Fitting a nanobody to a helical face of a DUF4180 protein

This site on a DUF4180 domain-containing protein from Paenibacillaceae mixes exposed aromatic rings with charged and polar groups, mostly on helices. A binder has to cover the rings while giving any polar group it buries a partner in place of water. Here a 118-residue nanobody (VHH) was edited against that surface. All structures and binding effects were computed, and none was measured.

Target sequence: MKYEFIEKDGVEYVAFLQGERELRTEQDASDLIGACFERGISRLLLHADALSEDFFRLRTGLAGAVMQKLVNYRIRTAVVVPEDRLVLGKAKEMLAELKFGNAFRSFSNEHEAAQWLARDGG

Starting nanobody: QVKLEESGGGLVQAGGSLRLSCAASGRTFSTYVLGWFRQTPGKERELVAAIGSSSGNTHYADSVKGRFTISRDNAKSTVYLQMNSLKPEDTAVYYCAANDQNRGRRYWGPGTQVTVSS

Predicted complex (target, then binder):
């Protein structure tokens, strides 16, 4: 899997953007967690274009399982869901119902997501 | 302050097994994200395995998947690495790491040598 290490406003995060492979399984999230933990980074940005359709399908349980795994590693996660995608817009409403407190939020653009990741965890 | 101390390293023949332990001092062990790293001379430390705040939430490097198992015992403030089917390529100094996300700090043990002879 391909991911980037981005520094913005004095804060580092791992960014998983569209590339060669989508996040399709809970194991793929483990690879991102490994990248975070190896570098001592506890902030993650996931772009919707890098997430499989199963992530946005409520019946698969994939989004919940991925977020629970990230929370167990104390990783704050921002998911970017562009507004110009109707299906992804509905997925954004679904993601908003996931109850992970300050550990997880969805945003319509990367700028807002990065700003939120740069804040302290409270 | 968290202090970490590894034990269980040593010399073993290829195909053999070792179990590493890392004892932690401090009051908040159950909240730590824990991992094992290894380092060979001239290379950067690499992540071997990690375990989240729950014992079922593990991660492994591809080179050790299926052979190594990380586990934690919060009552004993200890993280373990069971290493099976050891290969000469597993020879390294193994370091325990703990992330205290509430304080934004990572702690390291002094390391333990594992040597796998062919």
């Amino acid at each position: 899997m391909k991911y980037e290490f981005i520094e913005k406003d004095g804060v580092e995060y791992v960014a998983f953007l569209q590339g060669e492979r989508e996040l399709r399984t809970e194991q793929d999230a483990s690879d991102l967690i490994g990248a975070c933990f190896e570098r001592g980074i506890s902030r993650l940005l996931l772009h919707a274009d890098a997430l499989s359709e199963d992530f946005f399908r409520l019946r698969t349980g994939l989004a919940g399982a991925v977020m629970q795994k990230l929370v167990n590693y104390r990783i704050r996660t921002a998911v970017v869901v562009p507004e110009d995608r109707l299906v992804l817009g509905k997925a954004k409403e679904m993601l908003a119902e996931l109850k992970f407190g300050n550990a997880f939020r969805s945003f319509s653009n990367e700028h807002e997501a990065a700003q939120w990741l740069a804040r302290d965890g409270g | 302050q968290v202090k970490l101390e590894e034990s269980g390293g040593g010399l073993v023949q290829a195909g053999g097994s070792l179990r590493l332990s890392c004892a932690a001092s401090g009051r908040t062990f159950s909240t730590y994200v824990l991992g094992w790293f290894r380092q060979t001379p001239g290379k950067e430390r690499e992540l071997v395995a990690a375990i989240g705040s729950s014992s079922g939430n593990t991660h492994y490097a591809d080179s050790v998947k299926g052979r190594f198992t990380i586990s934690r015992d919060n009552a004993k403030s200890t993280v373990y690495l069971q290493m099976n089917s050891l290969k000469p390529e597993d020879t390294a100094v193994y370091y325990c790491a703990a992330n205290d996300q509430n304080r934004g700090r990572r702690y390291w043990g002094p390391g333990t040598q594992v040597t796998v002879s062919s």

Numbering is sequential along each chain, with no antibody scheme. Edits always refer to the nanobody, and each variant was built on, and compared with, the best design so far. At the start, nanobody CDR2 lay along target K69, N72 and Y73, while framework and CDR3 residues surrounded target F37.

The first variant was G35N/I51L. G35 in CDR1 grazed target F37, and I51 in CDR2 grazed target Y73. Predicted affinity was far lower, and no reliable binding pose emerged. Such faint contacts explain little, though either edit may have disturbed the nanobody's own packing.

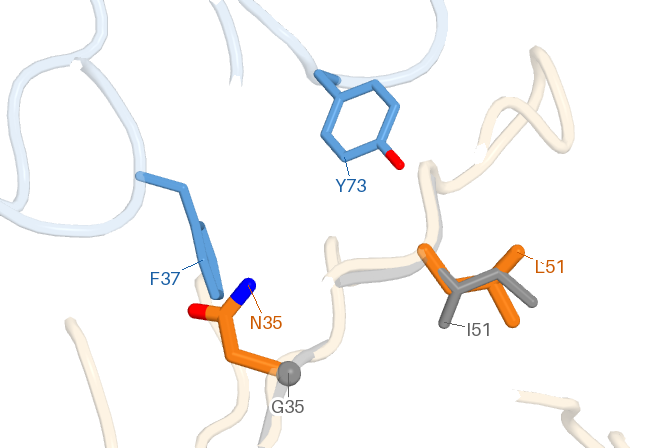
G35N/I51L near target F37 and Y73, with the variant laid onto the earlier pose, old side chains gray, new ones orange and target residues blue. Dashes in these pictures mark polar contacts in a single prediction; the text counts only contacts that most of the models share.

S53N/N99Y changed a CDR2 serine that hydrogen-bonded to the backbone of target N72, and a CDR3 asparagine resting against target F37. The pair was predicted to weaken binding greatly. The complex could not be placed with confidence, so crowding by the larger side chains is only a guess.

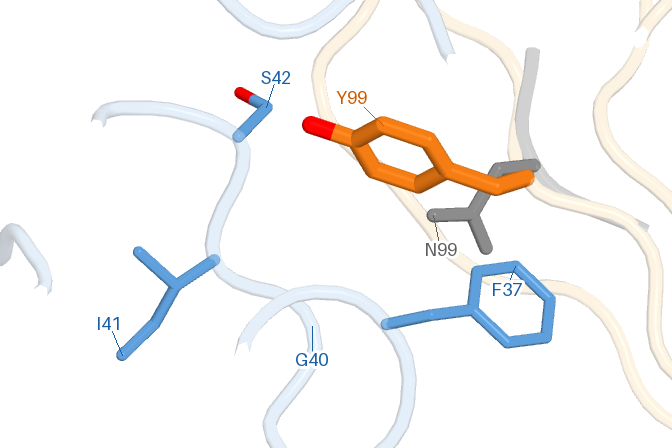
N99Y overlaid on the earlier pose, with target F37, G40, I41 and S42.

In G35I/N57Q, the glycine near target F37 changed along with N57 in CDR2, which hydrogen-bonded to target K69 and lay against K69, N72 and Y73. Predicted affinity fell sharply, with no dependable pose. Glutamine's extra carbon could misplace the amide, or isoleucine might not fit where there had been no side chain.

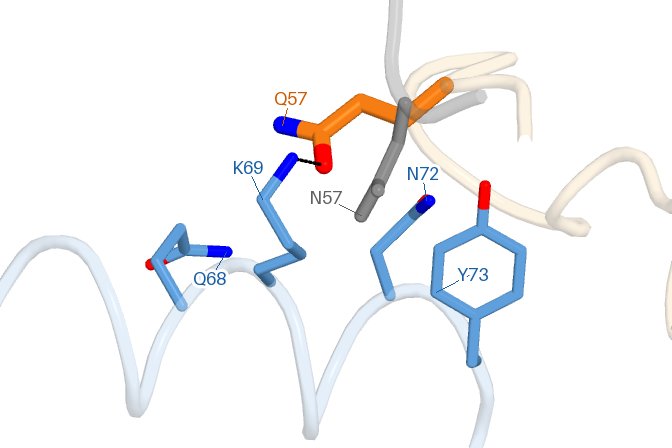
N57Q with target Q68, K69, N72 and Y73.

G35M/S53N again replaced the glycine brushing target F37 and the serine bonded to target N72. This was predicted to impair binding severely and left the pose unresolved. Every replacement of G35 had now accompanied a large loss, suggesting little room there, although none was tested alone.

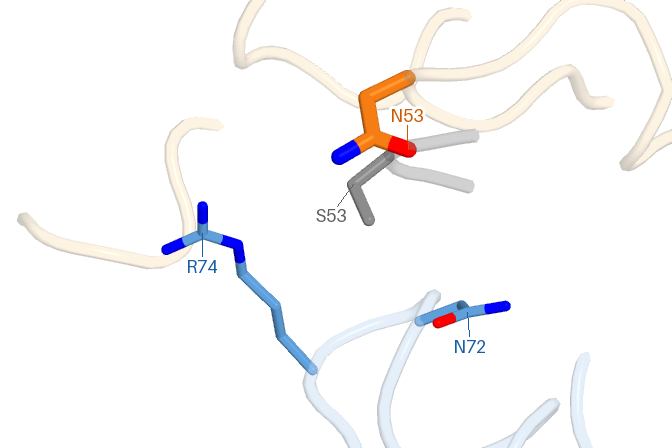
S53N beside target N72 and R74.

I51F/R106N combined an edit at the isoleucine skimming target Y73 with one in CDR3, where R106 lay against target F37 and hydrogen-bonded to its backbone. Binding was predicted to be much weaker, and no trustworthy arrangement was found. Asparagine may be too short to do arginine's job, and phenylalanine may have strained CDR2.

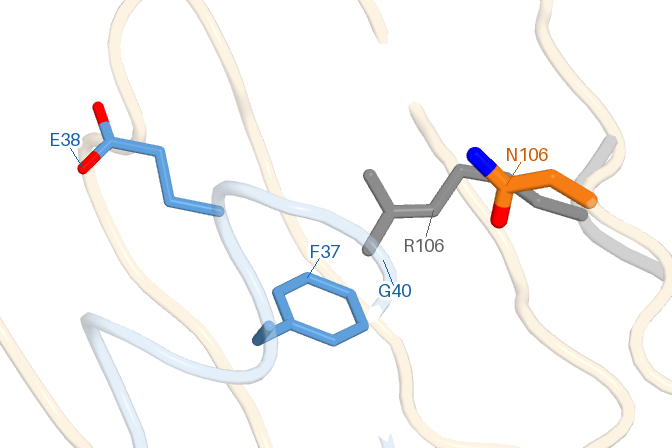
R106N superimposed on the earlier pose, near target F37, E38 and G40.

N57D/N99L replaced the asparagine bonded to target K69 and the one touching target F37. Predicted affinity was lower. With the pose uncertain, there were no new contacts to show which edit was responsible.

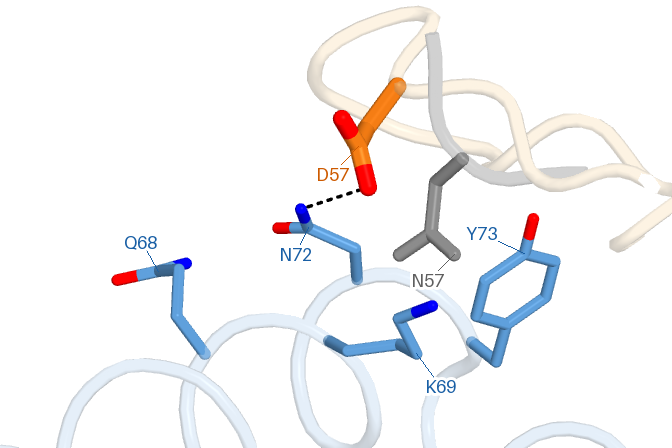
N57D among target Q68, K69, N72 and Y73.

G52N/H59T altered two CDR2 positions. G52 lightly touched target N72 and Y73, while H59 hydrogen-bonded to the side chain and backbone of target S30 and lay against target G34. The edits were predicted to weaken binding. N52 bonded to the target N72 backbone and met Y73, but T59 reached only target I33. Despite gains elsewhere, nanobody L47 lost target E38, and nanobody S53 lost its backbone pairing with target N72. The new contacts apparently did not repay the lost ones.

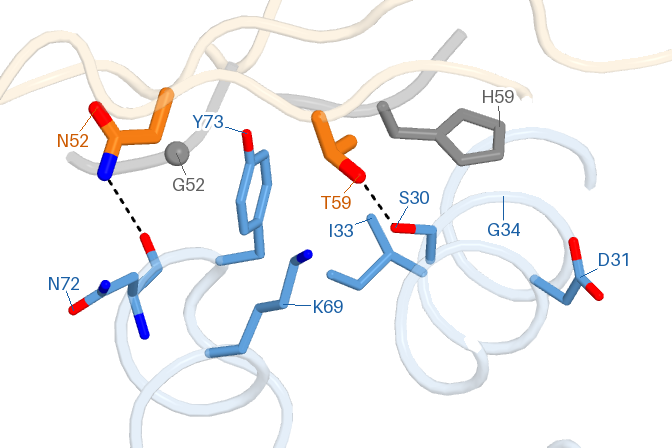
H59T and G52N with target S30, D31, I33, G34, K69, N72 and Y73.

G52F/S53Q changed that same glycine beside target N72 and Y73, plus the serine bonded to N72. Predicted affinity dropped. The nanobody shifted, with F52 against target S30, I33 and Y73, and Q53 only brushing Y73. New hydrogen bonds formed, but those from nanobody position 53 to target N72, L47 to target E38 and A50 to target Y73 disappeared. The added bulk probably pushed CDR2 out of its seat.

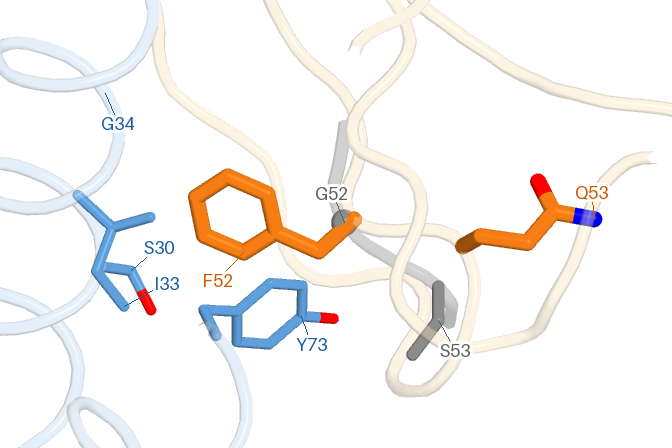
G52F/S53Q with target S30, I33, G34 and Y73, the old nanobody laid onto the new pose.

N57D/Q101Y revisited the asparagine bonded to target K69 and changed Q101 in CDR3, which hydrogen-bonded to target S42 and touched target R74. This variant was predicted to strengthen binding and became the best design so far. D57 formed a salt bridge with target K69 while staying against N72 and Y73, and Y101 lay against target S42 and R74. Aspartate adds a complementary charge with almost no change in shape, and an aromatic ring suits an arginine neighbour, so either could have helped. The earlier loss with N57D/N99L now pointed more toward the leucine.

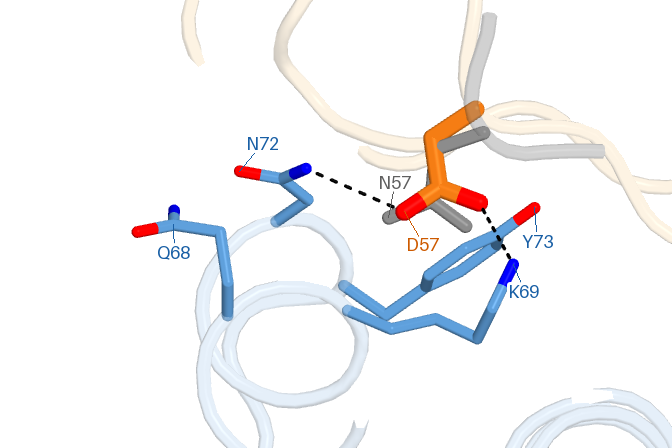
N57D next to target Q68, K69, N72 and Y73.

On that new background, H59E/Y101W replaced the histidine bonded to target S30 and the tyrosine against target S42 and R74. A steep fall in affinity was predicted, without a credible pose. Glutamate would bring negative charge near target D31, and tryptophan might be too broad for the tyrosine's place.

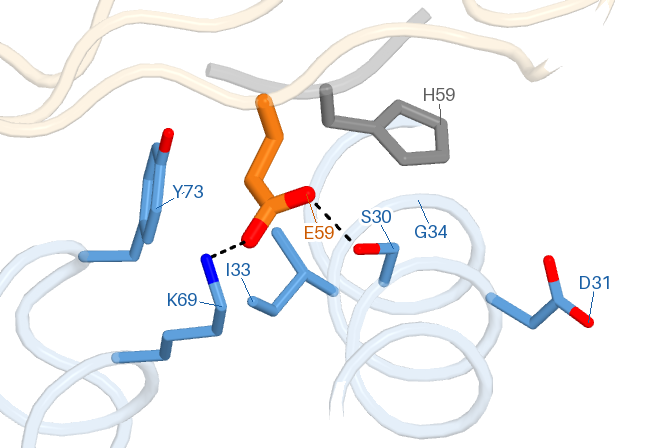
H59E with target S30, D31, I33, G34, K69 and Y73.

G52H/Y101W paired the same edit of the tyrosine at target S42 and R74 with a change to the glycine skirting target N72 and Y73. Predicted binding was again far weaker, and the pose was indeterminate. Tryptophan was common to both losses, but its partner edits were at positions already under suspicion.

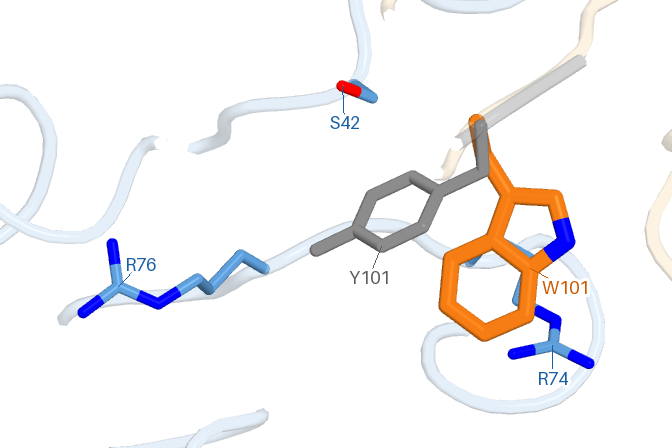
Y101W placed on the earlier pose, beside target S42, R74 and R76.

S54N/D57E lengthened two CDR2 side chains. S54 had only slight contact with target N72 in this design, while D57 paired with target K69 and touched N72 and Y73. The result was lower predicted affinity. N54 merely grazed target R74, and E57 kept the salt bridge but no longer nestled against target N72 and Y73. This suggests that length matters at position 57 as well as charge.

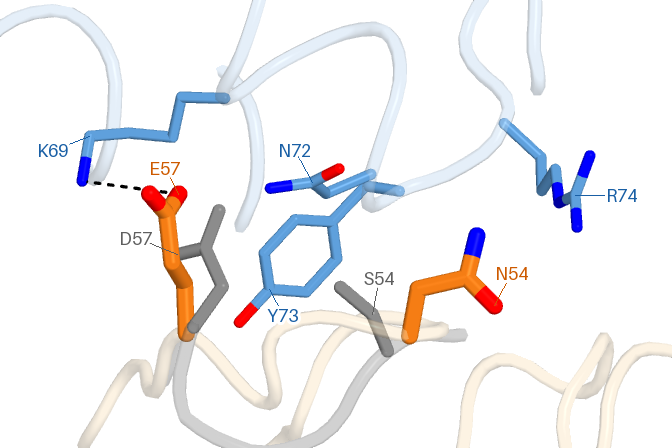
D57E and S54N with target K69, N72, Y73 and R74.

D57K/R106H replaced the aspartate paired with target K69 and the arginine that here touched target F37 and bonded to the backbones of F37 and E38. The combination was predicted to impair binding heavily, and no convincing complex formed. Lysine would face a like charge on target K69, and histidine lacks arginine's reach.

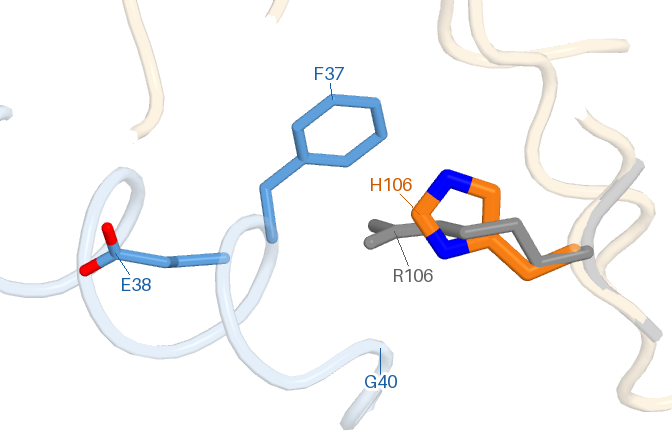
R106H mapped onto the earlier pose, with target F37, E38 and G40.

In T28D/S53V, the CDR1 threonine had no persistent target contact, whereas S53 hydrogen-bonded to the target N72 backbone and, in this design, to target R74. Predicted affinity was higher, and both edits were carried forward with N57D/Q101Y. V53 gave up the hydroxyl's bonds but kept the backbone-to-backbone bond with target N72, and it fitted against N72 and R74. A compact nonpolar group may suit the carbon-rich parts of those side chains better than the amides tried earlier. D28 also lacked a stable contact, making valine the likelier contributor, though it was not isolated.

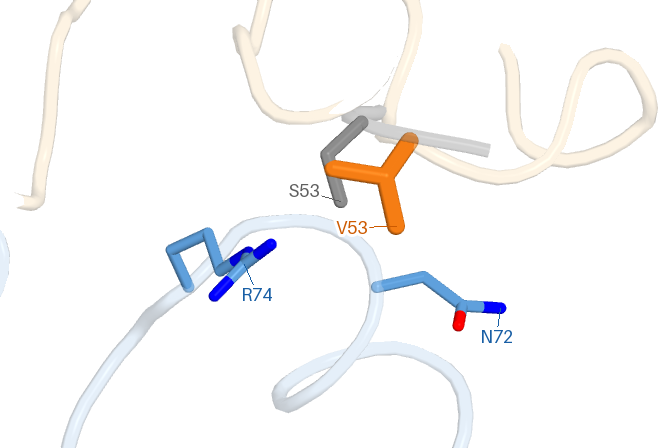
S53V alongside target N72 and R74.

A50G/R106L changed two residues touching target F37, the CDR2 alanine and the arginine that also bonded to its backbone. Binding was predicted to weaken substantially. G50 kept its backbone bond to target Y73 but lost F37. L106 contacted target F37 and G40 but could offer no side-chain hydrogen bond. Nanobody L47 also lost its bond to target E38, and D57 and T58 lost contacts with target Y73. Removing a methyl group and a polar anchor together seems to have loosened the wider interface.

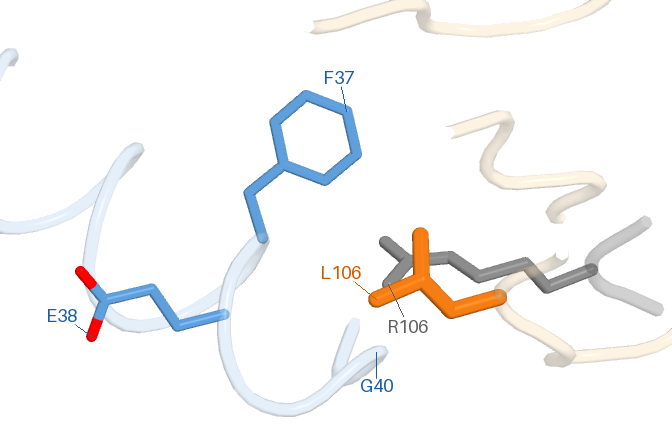
R106L near target F37, E38 and G40.

G52D/S54T edited the glycine just touching target N72 and Y73 and the serine now resting against N72. Predicted affinity was much lower, and the pose could not be established. Neutral, aromatic and acidic replacements of G52 had all accompanied losses, which hints at a need for glycine's size or flexibility.

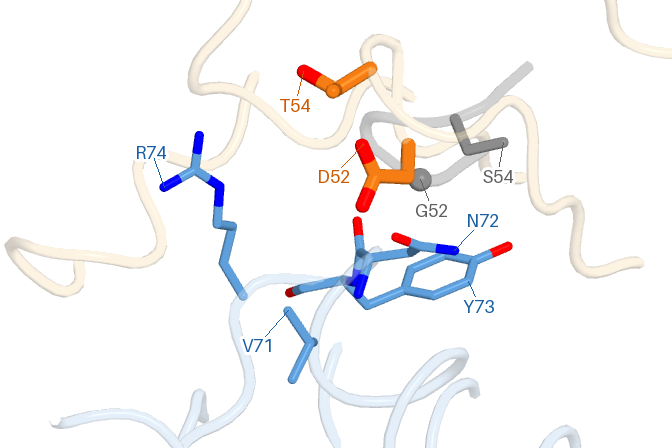
G52D/S54T set onto the earlier pose, with target V71, N72, Y73 and R74.

D57I/N99W replaced the aspartate, which by now both paired with target K69 and hydrogen-bonded to N72, and the asparagine against target F37. The edits were predicted to impair binding strongly. I57 still touched target K69, N72 and Y73 but lost both of those polar interactions, and W99 spread across target F37, G40 and S42. Nanobody V53 and R106 gained hydrogen bonds, but T58 lost its bond to target Y73, H59 lost one to target S30, and R106 came away from the target F37 ring. Extra nonpolar contact apparently could not replace the polar network.

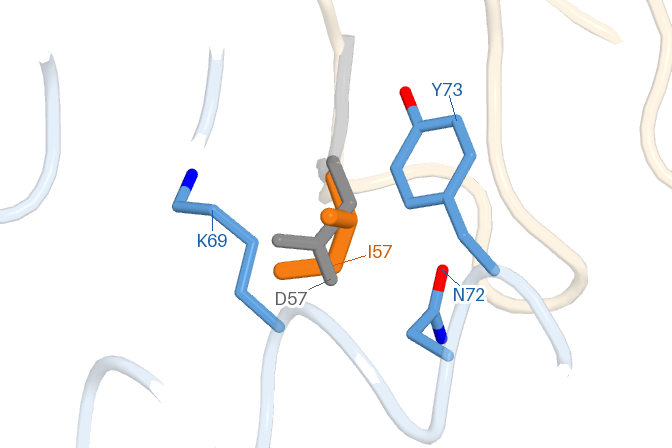
D57I with target K69, N72 and Y73.

The best design overall was T28D/S53V/N57D/Q101Y. Its predicted affinity was far higher than that of the starting nanobody, and its modelled interface was moderately confident.

Final nanobody: QVKLEESGGGLVQAGGSLRLSCAASGRDFSTYVLGWFRQTPGKERELVAAIGVSSGDTHYADSVKGRFTISRDNAKSTVYLQMNSLKPEDTAVYYCAANDYNRGRRYWGPGTQVTVSS

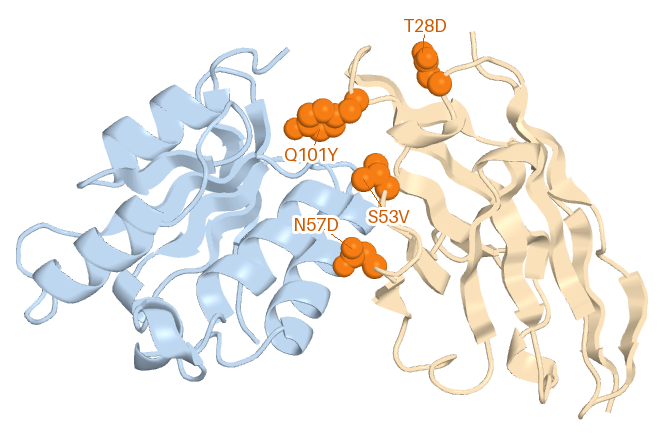
The whole final complex, with the target pale blue, the nanobody pale orange and side chains that differ from the start as orange spheres.

Since every variant carried two edits, preferences at single positions remain inferences. The predictions favor a binder that surrounds target F37, as nanobody V33, F37, L47, A50, N99 and R106 did, and offers backbone hydrogen bonds to target Y73 from positions 50 and 57 to 59. They favor a short acid at 57 for target K69, a compact valine at 53 that preserves the backbone pairing with target N72, and tyrosine at 101 against target S42 and R74. Histidine at 59 and arginine at 106 appear worth keeping for their hydrogen bonds to target S30 and the target F37 backbone.

The predictions argue against adding side chains at nanobody G35 or G52, replacing I51 or S54 with the residues tried, or putting large hydrophobic groups at 99 or tryptophan at 101. At 57, they disfavor a longer, positive or nonpolar side chain. Overall, they favor modest changes that match the target's charge and shape while leaving the backbone hydrogen bonds in place.